User: How does this 67-residue minibinder sit on its target, a glyoxalase/fosfomycin resistance/dioxygenase domain-containing protein from Gammaproteobacteria?

Starting binder: HRKYSREELEELRRDVVEALRRLAERPDSTGMIRDLADIIVAEVGNAEFERELREDVAEILEAMERR

Target: MTEDPRPSFAIGHMRLAVEDVPAAYGFFVRHGMRGILERDAFAILELRGGTHLILNEAEIPIPNGERAPFDLMVDDIDETHRRFVEDGVEATTIERGNIHDSFSVKGPSGYSIPINSSHVAGVV

Computed backbone of the complex, before any changes:
Amino acid sequence: MTEDPRPSFAIGHMRLAVEDVPAAYGFFVRHGMRGILERDAFAILELRGGTHLILNEAEIPIPNGERAPFDLMVDDIDETHRRFVEDGVEATTIERGNIHDSFSVKGPSGYSIPINSSHVAGVV
Amino acid sequence: HRKYSREELEELRRDVVEALRRLAERPDSTGMIRDLADIIVAEVGNAEFERELREDVAEILEAMERR
């Protein structure tokens, strides 16, 4: 009778322009993405659920603190924060909210990358 | 934007094929392989590379069907 009730669209790929593609690839692999392909001019990483992040060379310098055009959802915000701090990554304090706990990290090219607690249960 | 020598294109294609073959070991990866090949072809922007990679991808997909 009814078909799949889920929304028609999902995000399949994200892109991030970075000043140093190999360095950004290394950052994302170190901190939990799966490396697919690394080249000097572009790279491809995989996130949970078979989605991908595409890294390209930035055509102009990235302003320090530029907000990444995505956030990363994680299962355990406290453990994730601890691991970033232990690795020497600049991270803000965790802000506890009604829907999300959150913080940001300073990522490749000086991006601010928001990290959010999961608002879903189980495997996505 | 990037210009590649012939040798660089051949090295790139070998690395891409190796990466796609690793993905081919995963179940139900046909769509992902086609998708990533399209993305890579667009990033490289070279007609000969595209033609050659498409042939390699076809071989990978054919081998997957025999499993």

Model: All structures and binding outcomes here are computed predictions, not laboratory measurements. Two binder helices lie across the target's strands. In helix 1, L12 and D15 meet target loop residue R39, while V16 and L23 rest on target L37 and I36, respectively. In helix 2, L36, I39, I40 and V44 cover a largely hydrophobic patch including target F42, I44 and I54. Each step mutates the best design so far, called the template.

User: What does R2M/L12A/I40K do?

Model: Predicted binding is much weaker, with no reliable placement of the binder. In the template, R2 touches target A41, L12 leans on target R39, and I40 nestles among target L37, F42 and I44. Burying lysine's charge there is probably costly, though the other mutations may contribute.

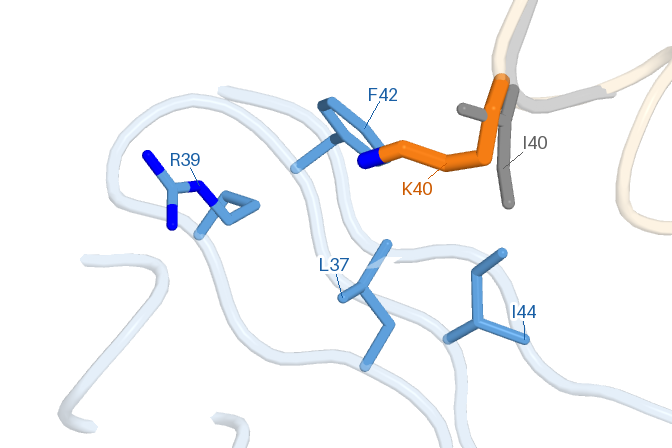
I40K overlaid on the template's pose near target L37, R39, F42 and I44, with the old side chain gray, the new orange and target residues blue. Each close-up shows one of several predicted models, with close polar atoms joined by dashes; the description keeps to bonds found in a majority of the models.

User: And R26S/D35N/I39H?

Model: It ranks far lower, and its docking is uncertain. The template's loop residue R26 forms a salt bridge with target E46, D35 hydrogen-bonds to target H13, and I39 lies against target H13 and I54. Serine cannot keep that bridge, and histidine may be too polar to replace isoleucine.

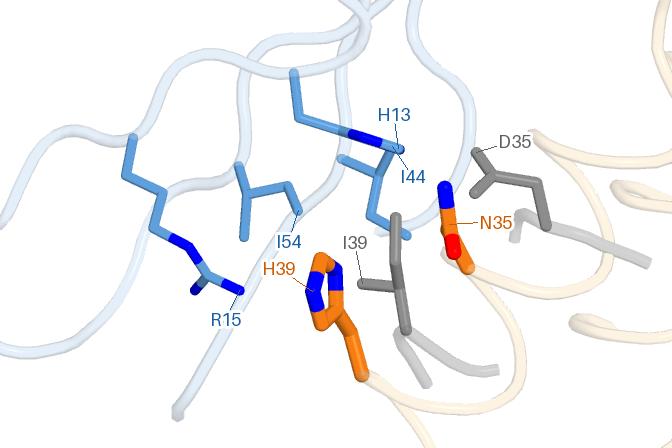
I39H and D35N beside target H13, R15, I44 and I54.

User: What about I33V/E43I?

Model: Predicted binding is stronger, and this becomes the template. Position 33 makes no lasting target contact either way. Further along helix 2, E43I gives up a salt bridge to target R15 and a hydrogen bond to target N56 but stays against target F42. Binder L12 now reaches that ring too, while V16 and I40 loosen from target L37. Isoleucine plausibly suits the aromatic neighbor better, though neither mutation is tested alone.

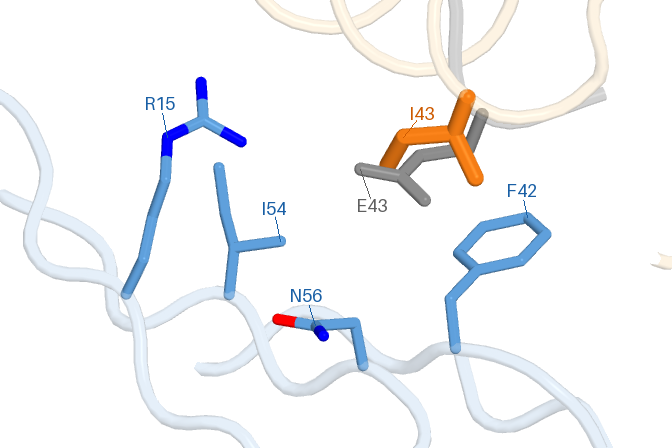
E43I with target R15, F42, I54 and N56.

User: How does V16W/A19Y fare?

Model: It ranks far below the template, without a dependable bound structure. Both positions face target L37 from helix 1, where V16 grazes it and A19 sits against it. Two large aromatic rings may simply not fit.

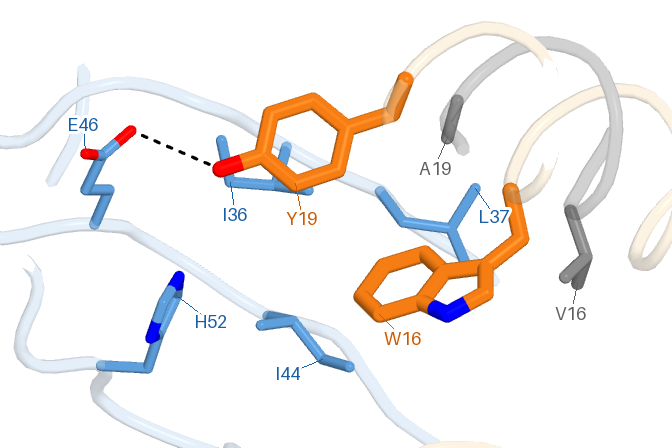
A19Y and V16W near target I36, L37, I44, E46 and H52.

User: And A19I/I39H?

Model: Much weaker binding is predicted, and the new contacts cannot be trusted. A19I adds bulk against target L37, while I39H puts a polar ring where isoleucine meets target H13 and I54. Either could disturb the fit.

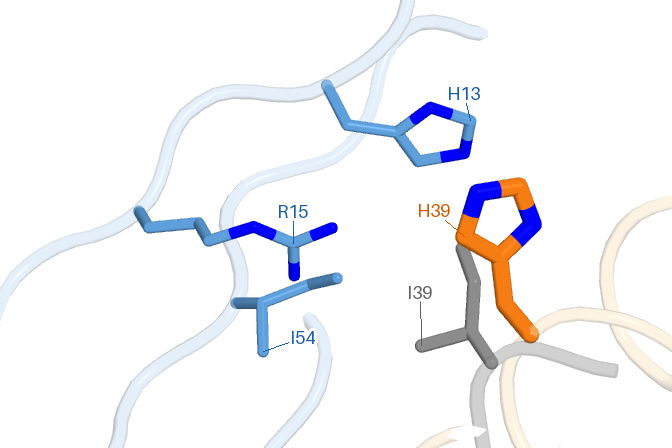
I39H beside target H13, R15 and I54.

User: What happens with L12F/D35G?

Model: The design ranks far lower. F12 keeps leucine's partners, target R39 and F42, but G35 loses the hydrogen bond to target H13. Binder I43 gains target R15 and I54, while V44 leaves target F42. The missing bond may matter, as may glycine's tendency to destabilize helices.

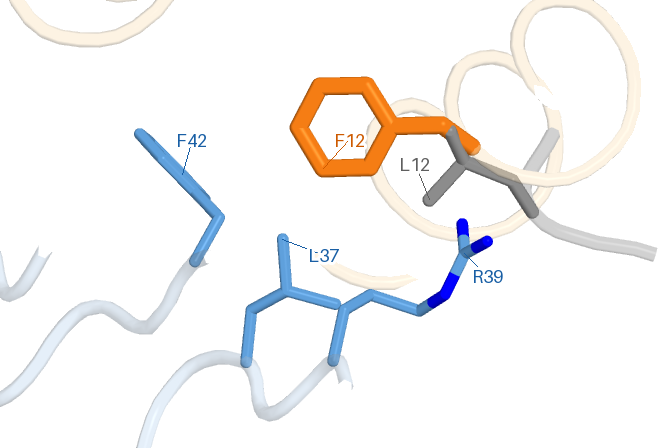
L12F with target L37, R39 and F42.

User: What about H1R/I43L/V44K?

Model: Predicted binding is far weaker, with no convincing arrangement of the complex. The template's H1 only brushes target E59, whereas I43 and V44 both press on target F42. Lysine may be a poor substitute in that hydrophobic contact, but its effect is not isolated.

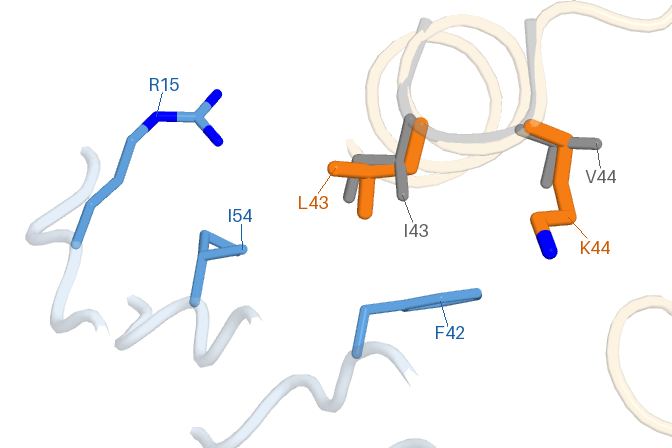
I43L and V44K near target R15, F42 and I54.

User: How about R2I/L23W/M32L?

Model: This ranks much lower, and where it sits is unclear. In the template, R2, L23 and M32 touch target A41, I36 and H52, respectively. Tryptophan could crowd helix 1 away, and branched leucine may not follow methionine's flexible path.

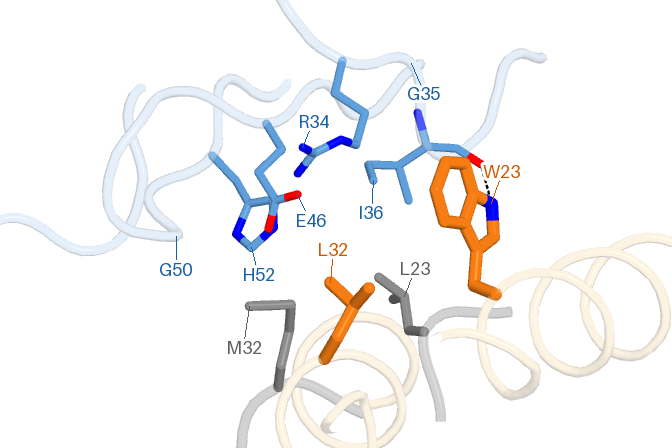
L23W and M32L among target R34, G35, I36, E46, G50 and H52.

User: And R26K/I43P?

Model: Expected binding is much weaker, and no trustworthy pose emerges. Lysine retains the charge with which R26 pairs with target E46, but has different geometry. Proline replaces the isoleucine on target F42 and, lacking a backbone amide hydrogen, may distort helix 2.

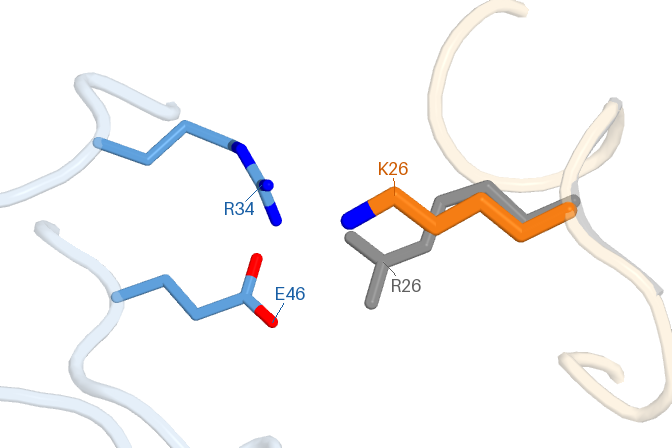
R26K overlaid on the template's pose, with target R34 and E46.

User: What does A19I/M32R do?

Model: It ranks far lower. I19 adds target I36 to alanine's contact with target L37, and R32 trades packing against target H52 for a salt bridge with target E46. Binder L12 and I40 gain target L37, but binder L23, L36 and I40 lose target I36, H52 and F42, respectively. The new contacts seem to come at the expense of the surrounding fit.

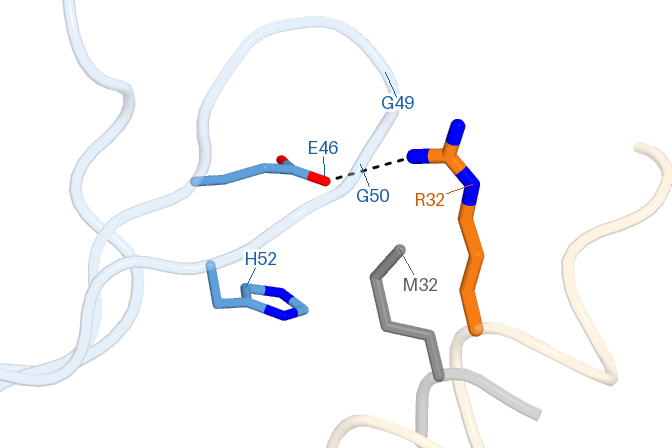
M32R beside target E46, G49, G50 and H52.

User: How does E11S/L12I fare?

Model: It ranks higher and is carried forward as the template. In helix 1, E11 hardly reaches target R39, whereas S11 hydrogen-bonds to it. I12 keeps leucine's contacts with target R39 and F42. A well-placed hydroxyl may serve better than a poorly placed opposite charge, although isoleucine's shape could also help.

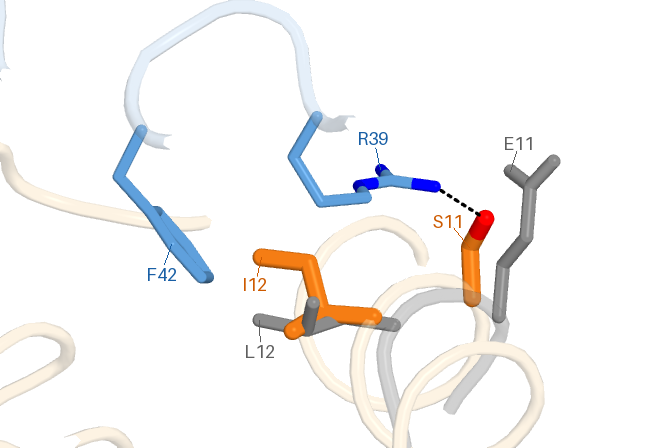
L12I and E11S with target R39 and F42.

User: And R2N/S11F/M32I?

Model: Predicted binding becomes much weaker. N2 loses arginine's contact with target A41, F11 cannot make serine's hydrogen bond to target R39, and I32 only skims target H52, where methionine rests firmly. The cost may be shared among these separate sites.

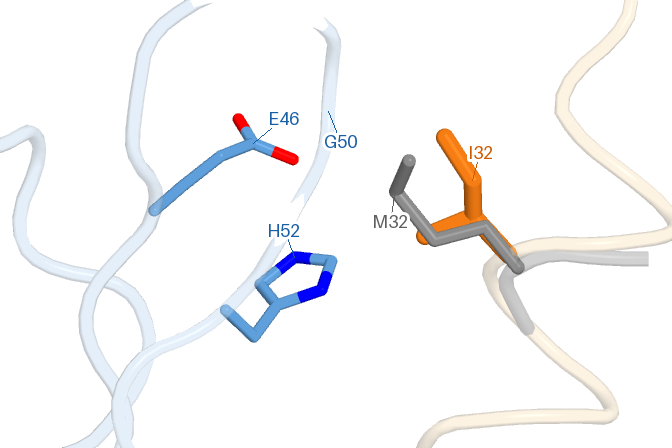
M32I near target E46, G50 and H52.

User: What happens with H1S/V16A/L36I?

Model: Stronger binding is predicted, making this the template. Position 1 has no stable target contact before or after, and A16, like valine, just grazes target L37. Binder I36 keeps leucine's hold on target I44 and H52. Nearby, binder M32 gains target E46 and I39 gains target I44, while I40 leaves target F42. The smaller or reshaped side chains may let helix 2 settle better.

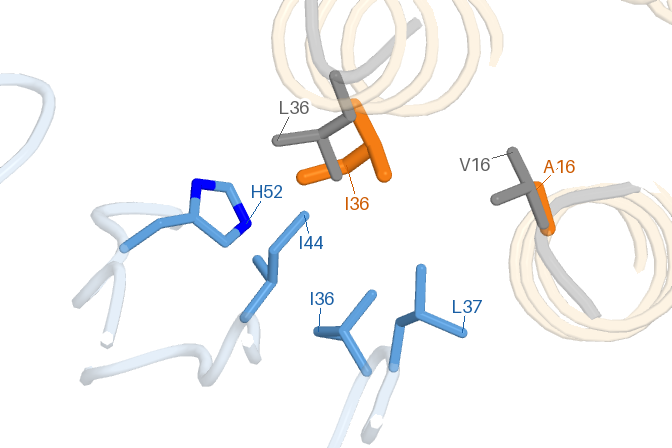
Binder L36I and V16A with target I36, L37, I44 and H52.

User: What about R2H/R26K/M32Y?

Model: That ranks far lower. H2 lets go of target A41. K26 loses the salt bridge to target E46 yet remains near positively charged target R34, so it may keep the repulsion without the compensation. Of methionine's partners, target E46, G50 and H52, Y32 retains only G50. Binder A19 gains target I36, apparently too little to offset these losses.

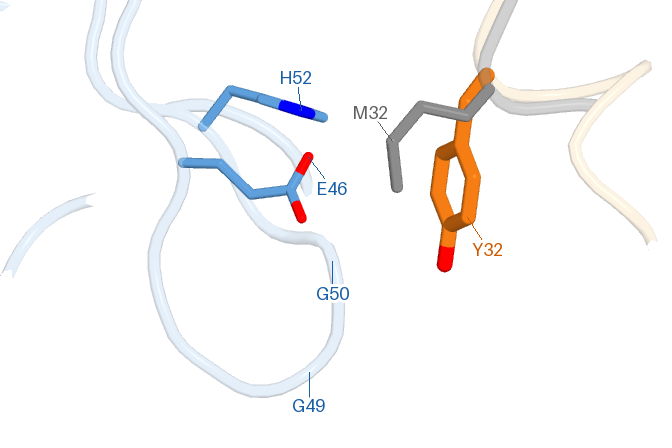
M32Y beside target E46, G49, G50 and H52.

User: How about I12M/A16I?

Model: Modelled binding is far weaker. M12 still meets target R39 and F42, I16 makes fuller contact with target L37, and I40 regains target F42. Binder D15 stops packing against target R39, and I39 leaves target I44. Extra bulk might shift the helices, but these contacts do not explain so large a drop.

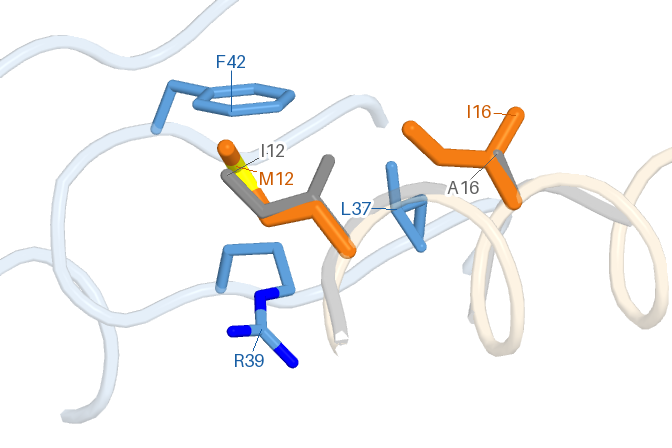
I12M and A16I near target L37, R39 and F42.

User: And R22K/I36Q/I39M?

Model: It ranks lower, so the template stays. K22 loses arginine's hydrogen bond to the backbone of target I36. Binder Q36 still touches target H52 and adds a hydrogen bond to it, but gives up target I44. M39 keeps isoleucine's partners, while M32 leaves target E46. The new polar bond may not repay the lost backbone bond and hydrophobic packing.

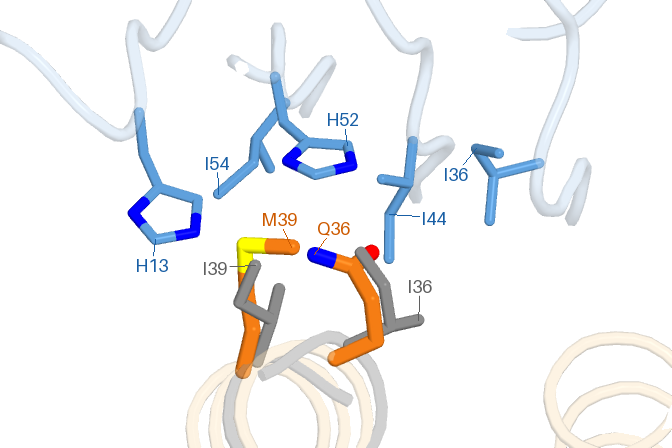
Binder I39M and I36Q with target H13, I36, I44, H52 and I54.

User: Which design comes out best overall?

Model: The one combining I33V/E43I, E11S/L12I and H1S/V16A/L36I. It ranks far higher than the start and has a confidently predicted interface.

Its sequence: SRKYSREELESIRRDAVEALRRLAERPDSTGMVRDIADIIVAIVGNAEFERELREDVAEILEAMERR

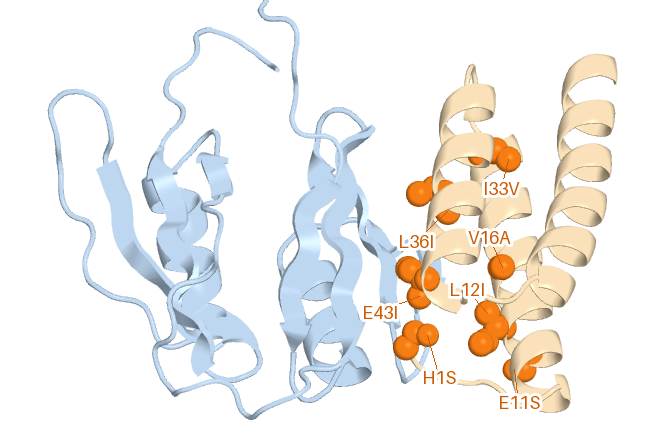
The whole final complex, with the target pale blue, the binder pale orange and side chains that differ from the start as orange spheres.

User: What does this target want from a binder?

Model: The predictions favor medium-sized aliphatic side chains along helix 2. Binder I36, I39 and I40 surround target I44, I43 and V44 cover target F42, and flexible M32 spans target E46, G50 and H52. On helix 1, they favor small residues at 16 and 19 facing target L37, with I12 against target R39 and F42, and L23 against target I36.

Around that core, the preferred design keeps specific polar partners: S11 and D15 for target R39, R22 for the backbone of target I36, R26 for target E46, and D35 for target H13. It also keeps R2 against target A41.

Because the mutations come in groups, individual preferences remain inferences. Still, the predictions argue against lysine at binder 40 or 44, histidine at 39, bulk at 16 and 19, glycine or proline within helix 2, and replacing M32 or the contacting arginines. An added salt bridge or hydrogen bond appears to be a poor trade when it costs the packing around it.